Recognition of the nucleoid-associated protein CME22_00830 by a minibinder

The starting design was a 63-residue minibinder that laid a strand and a helix against nucleoid-associated protein CME22_00830 from a Gemmatimonadota bacterium. All structures and effects on binding described here were computed, not measured.

Target sequence: MVGFGKIMEMGQKLQERIKALQDELEKMEISASSKGGMVTATVNGQGSIRSVEIEKHLTEKGDQDLLENLVLEAISKAQDKANKISKKKMKKITGRLPIPLPGLGL

Starting binder sequence: SPKRMKVEIPESYALPKGKQSKEQLKVIAKAVIAIVLNGDLSPEEQKKIFEEELKKLKEKKNN

Folding the sequences together gives this model.
Amino acid sequence: MVGFGKIMEMGQKLQERIKALQDELEKMEISASSKGGMVTATVNGQGSIRSVEIEKHLTEKGDQDLLENLVLEAISKAQDKANKISKKKMKKITGRLPIPLPGLGL
Amino acid sequence: SPKRMKVEIPESYALPKGKQSKEQLKVIAKAVIAIVLNGDLSPEEQKKIFEEELKKLKEKKNN
């Protein structure tokens, strides 16, 4: 039988690992591009948008709906990539625990 | 190679994926395009463009 003090220590170590992961994710830079590579978005590991980079000549064509869709595509792809990375890293922390913690979330 | 314009997103608009809306992403996209169209804007001028695009979104919801 695991003692109460051991359960508290395990919970504290989990909190420390989650905090360390959050700090790591915040510092990451993850980039993805629209089809054709003309728009590139960069997000952090939490999916927060940091920058968008556009080939300037695209603004000369006058199709703002196309440009808007390319920007949205690049952002969506970058955020999806960040989500996959963050889920994989979190699974590594929670999947190595000797006791399941069902209230932690995905 | 083509000249590329990079727009930094202010922290107030740097929403995590889990709490963003489609409308907020459109504000970012419209602001980025406007900033690129206007050339070499100062950070203060860029912030003003983000604020104006957010204001347009709020006015549209109220109509």

Binder residues Lys3, Met5, Val7 and Ile9 formed backbone hydrogen bonds with target Lys56, Ile54, Val52 and Arg50, pairing the chains edge to edge. The following loop ran past target Ser48 and Gln79. The binder's helix placed Ala29, Val32, Ile33, Val36 and Leu37 against a largely nonpolar surface that included target Val52, Ile54, Thr59, Leu67, Val71 and Leu72. Each step was compared with the parent, the best design up to that point.

Step 1. When p.Lys6Leu was applied to the binder, predicted binding went down. Lys6, in the binder's strand, had rested on target Ser51, whereas leucine lay against Glu53. The salt bridge between binder Lys30 and target Glu68 also disappeared. A nonpolar side chain was probably a poorer neighbor for the acidic Glu53 than lysine had been. The parent was kept.

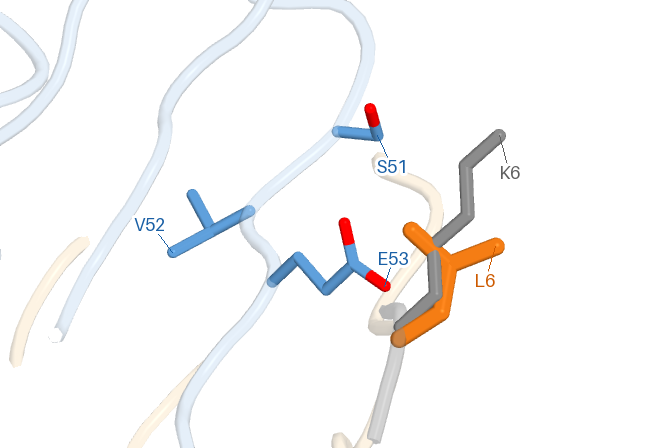
The p.Lys6Leu site beside target Ser51, Val52 and Glu53, with the old side chain gray, the new one orange and target residues blue. In every panel, a dashed line is a polar contact in that particular model; only those that persist from model to model count as bonds in the text.

Step 2. With p.Ala14Tyr made, binding to the target was expected to be poorer. The backbone of binder Ala14 had formed a hydrogen bond to target Ser48, and tyrosine gave this up while packing against Arg50. The bulky ring may have disturbed the fit of the loop, and the mutation was dropped.

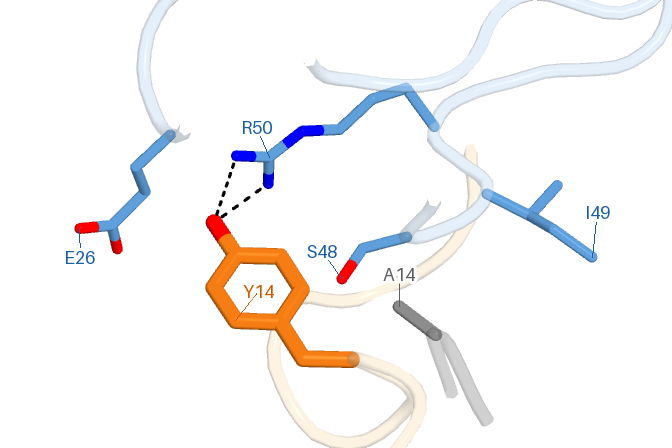
The p.Ala14Tyr site with target Ser48, Ile49 and Arg50.

Step 3. What p.Arg4Lys did, in essence, was leave predicted binding as it was. Arg4, in the binder's strand, had formed salt bridges with target Glu53 and Glu55 and a hydrogen bond to Thr40. Lysine merely lay against Ile54 and Glu55. Keeping a positive charge near the glutamates may have been sufficient. With nothing gained, arginine stayed.

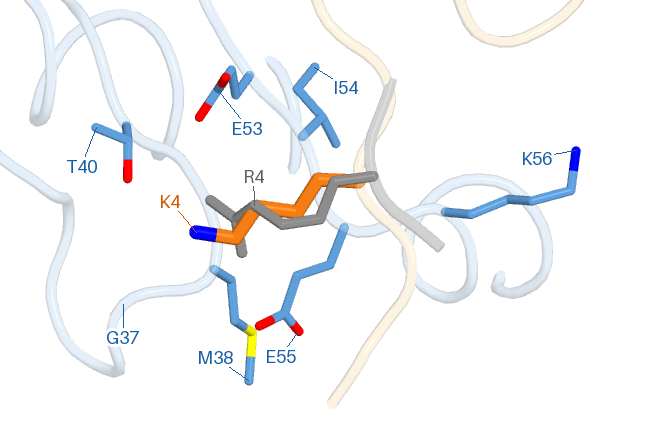
The p.Arg4Lys site with target Thr40, Glu53, Ile54 and Glu55.

Step 4. According to the prediction, p.Val7Phe + p.Lys26Ala made the binder far worse at holding the target. Strand position 7 kept its backbone hydrogen bonding with target Val52, and helix position 26 only grazed target Glu68 and Leu72 before and after. These contacts did not explain the decline. Crowding by phenylalanine was possible, but neither mutation was tested alone, and both were discarded.

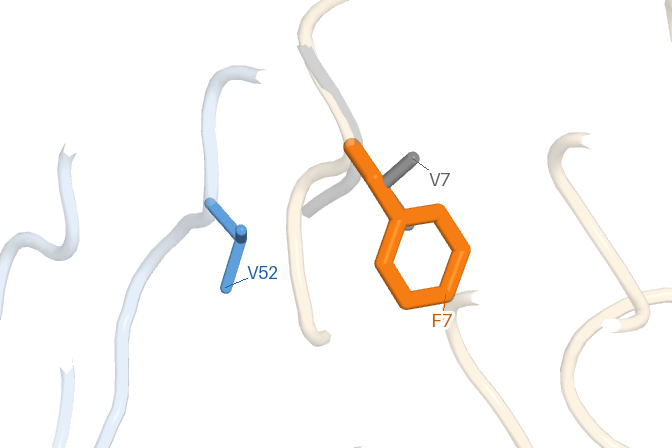
The p.Val7Phe site with target Val52.

Step 5. The sequence containing p.Ala14Ser + p.Leu37Lys bound the target more tightly in the prediction. In the loop, Ser14 replaced the bond to target Ser48 with hydrogen bonds to Arg50 and the backbone of Ile49, so losing that bond was not necessarily costly. In the helix, Lys37 kept leucine's packing on target Thr59 and added a backbone hydrogen bond to Lys56. Binder Ile33 gained contact with target Gln64 and Val71, and binder Val36 with target Lys56, although binder Ala29 left target Leu72. A small hydroxyl plausibly suited the polar groups beside the loop, but the credit could not be divided between the mutations. This design became the parent.

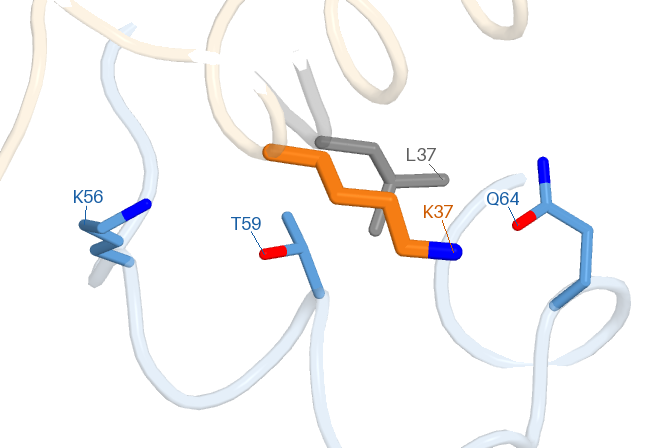
The p.Leu37Lys site with target Lys56, Thr59 and Gln64.

Step 6. When p.Lys17Gln was applied, predicted binding went up. Lys17, in the binder's loop, had formed a salt bridge with target Asp80 and rested on Gln79. Glutamine gave up the bridge, kept Gln79, packed against Gly47 and made a backbone hydrogen bond with Gln46. Binder Leu15 gained a backbone hydrogen bond to target Ser48, and binder Ala29 returned to target Leu72, while binder Ile33 lost target Gln64. Closer seating of the loop apparently outweighed the ion pair. The mutation was carried forward in the new parent.

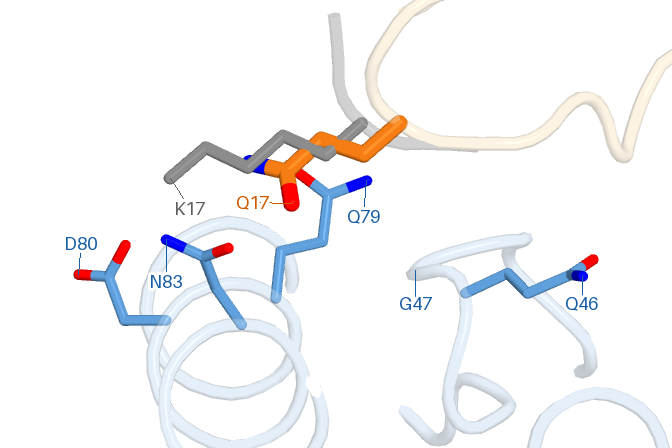
The p.Lys17Gln site with target Gln46, Gly47, Gln79 and Asp80.

Step 7. With p.Leu25Ile made, binding was expected to be comparable. Leu25, in the binder's helix, had only brushed target Ile49, Leu72 and Ile75, whereas isoleucine packed against Ile49 and Ile75. Either isomer seemed to suit this nonpolar patch, and leucine was retained.

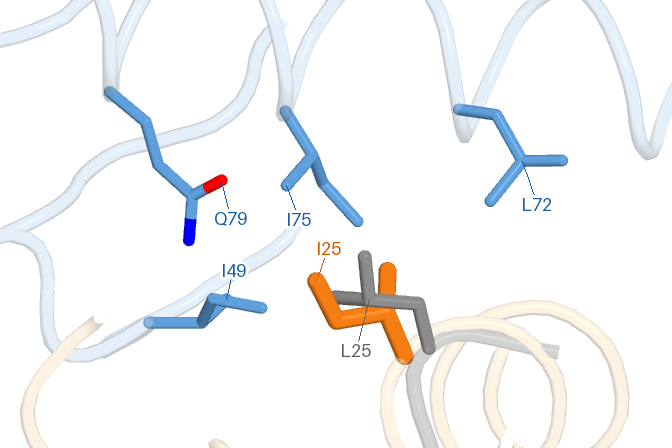
The p.Leu25Ile site with target Ile49, Leu72 and Ile75.

Step 8. In essence, p.Met5Val left predicted binding where it was. Both residues paired their backbone with target Ile54 and packed against Lys56. This strand position evidently did not need the length of methionine. The parent stood.

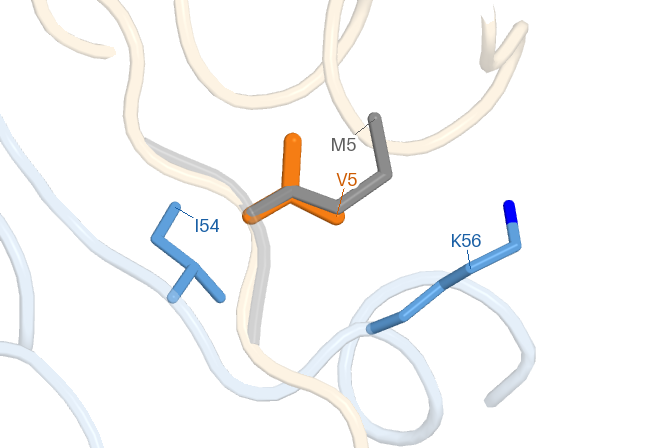
The p.Met5Val site with target Ile54 and Lys56.

Step 9. According to the prediction, p.Ala34Ile made the binder no better or worse at holding the target. Neither residue at this helix position made lasting contact with the target, so the added bulk presumably had nothing there to engage. Alanine stayed.

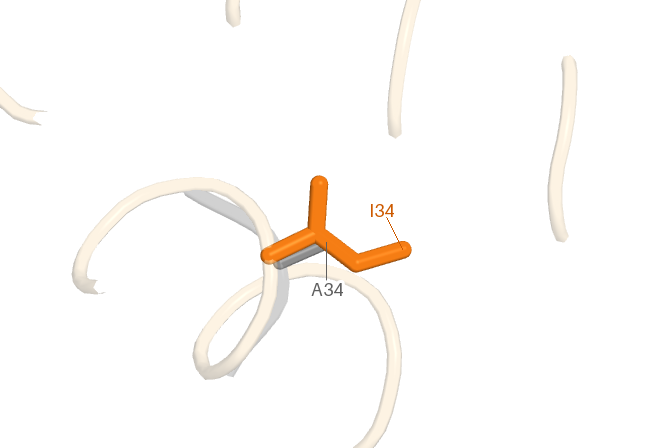
The p.Ala34Ile site, with no target residue near enough to be drawn.

Step 10. The sequence containing p.Val32Thr + p.Ile33Ala was predicted to bind more loosely. In the binder's helix, Thr32 kept valine's contact with target Val52 but lost Ile54, and Ala33 kept isoleucine's contact with Leu67 but lost Glu68 and Val71. Binder Val36 came away from target Lys56, and binder Arg4 stopped packing on target Glu53, although binder Ala29 reached target Glu68. A more polar residue and a smaller one probably covered the nonpolar surface less well. Neither was kept.

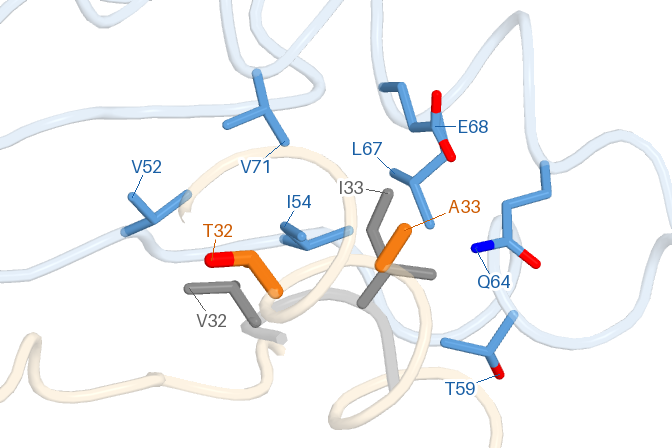
The p.Val32Thr + p.Ile33Ala sites with target Val52, Ile54, Leu67, Glu68 and Val71.

Step 11. When p.Met5Val + p.Ile33Ala was applied, predicted binding fell. Val5 preserved methionine's contacts, while Ala33 again reached only target Leu67. Binder Val36 lost its packing and backbone hydrogen bond with target Lys56, and binder Gln17 left target Gly47. Because p.Met5Val alone had been neutral, the likely cause was removal of the isoleucine that spanned the face of the target helix. The parent was unchanged.

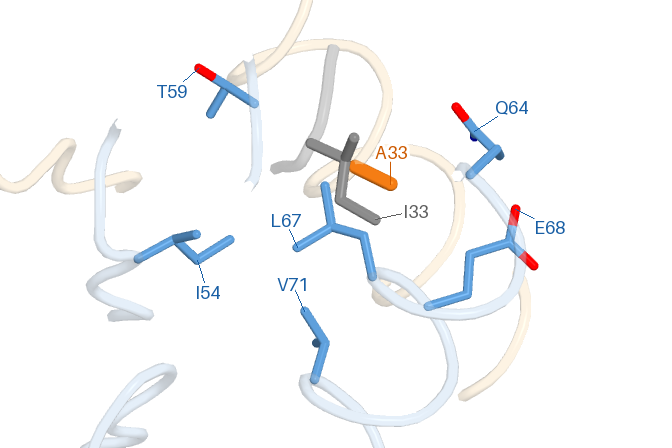
The p.Ile33Ala site with target Leu67, Glu68 and Val71.

Step 12. With p.Ile35Ala made, binding was expected to be poorer. Neither residue at this helix position touched the target consistently, so direct contacts offered no explanation. Binder Lys37 lost its backbone hydrogen bond to target Lys56, while binder Ile33 gained target Gln64. Isoleucine may have supported the binder's own fold, and it was retained.

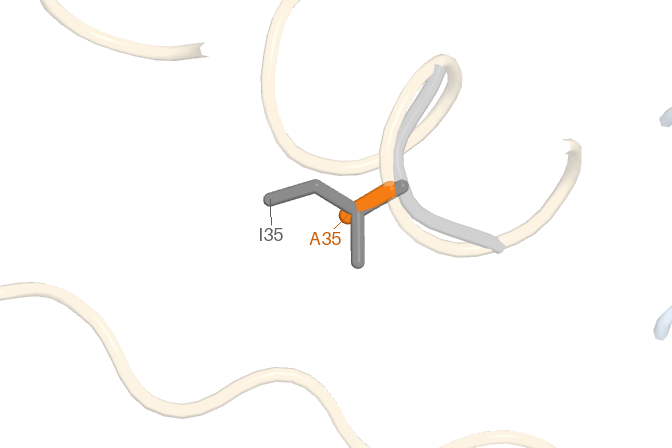
The p.Ile35Ala site, with no target residue near enough to be drawn.

Step 13. What p.Arg4Lys + p.Val36Ala did was leave predicted binding about as it was. Lys4 lay against target Glu55, without arginine's salt bridges or its hydrogen bonds to Gly37 and Thr40. Ala36 kept the backbone hydrogen bond to target Lys56 but lost valine's packing on Ile54, Lys56 and Thr59. Binder Ile33 picked up target Gln64. The lost contacts appeared dispensable, but the parent was not displaced.

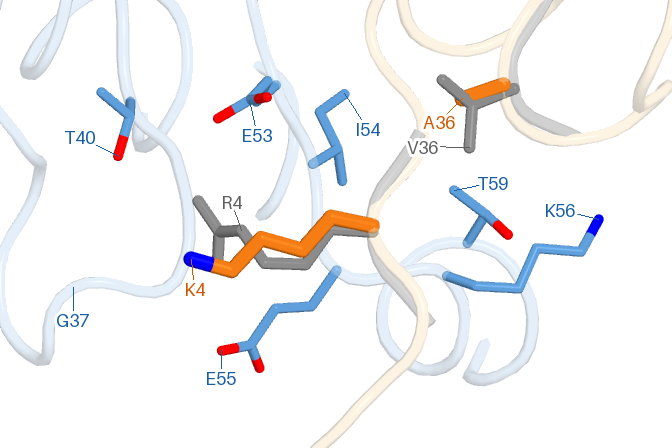
The p.Arg4Lys + p.Val36Ala sites with target Thr40, Glu53, Ile54, Glu55, Lys56 and Thr59.

Step 14. According to the prediction, p.Arg4Tyr + p.Leu15Phe made the binder worse at holding the target. Tyr4 packed along target Glu53, Ile54 and Glu55 and hydrogen-bonded to Glu55, but could form no salt bridge. Phe15 lost leucine's backbone hydrogen bond to target Ser48 and only skimmed that loop. Binder Gln17 and Val36 came away from target Gly47 and Lys56, respectively, while binder Lys37 gained a hydrogen bond to target Gln64. The missing charge, the looser loop or both could have been responsible, and the pair was set aside.

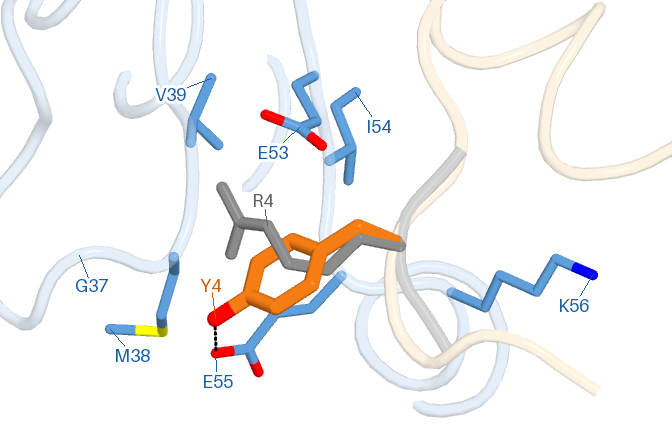
The p.Arg4Tyr site with target Glu53, Ile54 and Glu55.

Step 15. The sequence containing p.Val32Met + p.Val36Ile was predicted to bind far more loosely. Met32 kept target Val52 but lost Ile54, and Ile36 kept Ile54 but lost Lys56 and Thr59. Also gone were the salt bridge from binder Lys30 to target Glu68, the backbone hydrogen bond from binder Lys37 to target Lys56, and the packing of binder Arg4 on target Glu53. Binder Ile28 and Lys37 newly reached target Ile49 and Gln64, respectively. Larger side chains a turn apart may have wedged the helix out of position, though their separate effects were unknown. Both were rejected.

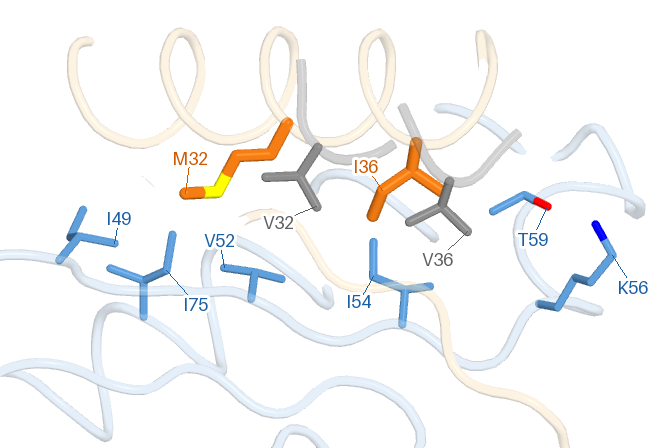
The p.Val32Met + p.Val36Ile sites with target Val52, Ile54, Lys56 and Thr59.

Step 16. When p.Val36Ala was applied alone, predicted binding stayed flat. Valine had packed on target Ile54, Lys56 and Thr59, whereas alanine only grazed Ile54 and Thr59. The backbone hydrogen bonds from binder positions 36 and 37 to target Lys56 both lapsed. As in step 13, this helix position seemed to tolerate a smaller residue. The parent remained.

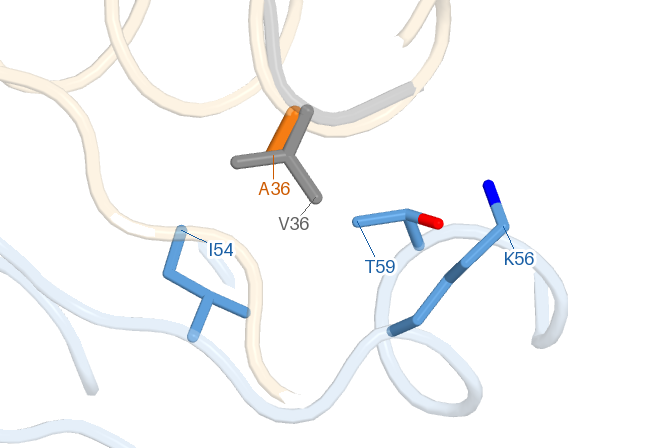
The p.Val36Ala site with target Ile54, Lys56 and Thr59.

The best design overall was that of step 6, carrying p.Ala14Ser + p.Lys17Gln + p.Leu37Lys. It was predicted to bind far better than the starting design, with a confidently modelled interface.

Final binder sequence: SPKRMKVEIPESYSLPQGKQSKEQLKVIAKAVIAIVKNGDLSPEEQKKIFEEELKKLKEKKNN

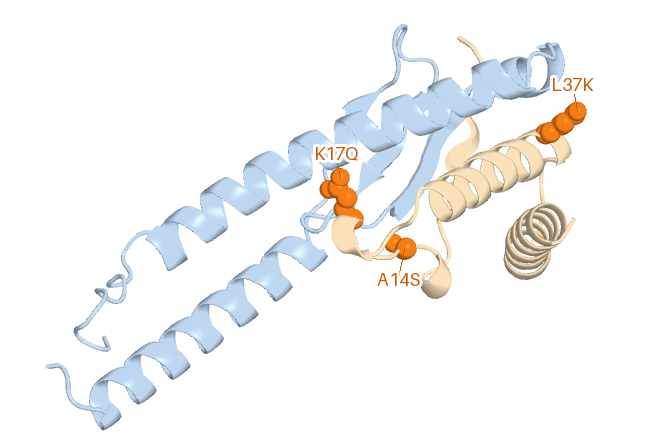
The final complex, with the target pale blue, the binder pale orange and side chains that differ from the start as orange spheres.

For this target, the predictions favored a binder paired through its backbone with target Arg50 to Lys56, with a positive residue at binder position 4 near target Glu53 and Glu55, and lysine over leucine at position 6. They favored a loop seated closely on target Gln46 to Ile49, with binder Gln17, Leu15 and a small polar Ser14, the last supported only jointly with Lys37. In the binder's helix, they favored isoleucine at 33 over target Leu67 and Val71, compact nonpolar residues at 32 and 36, and retention of Ile35 despite its lack of steady target contact. Binder positions 5, 25 and 34 accepted the nonpolar replacements tried. The predictions argued against tyrosine at 14, alanine at 33 or 35, and enlarging 32 and 36 together. Aromatic residues at 4, 7 and 15 also fared poorly, although each was tried only alongside another mutation.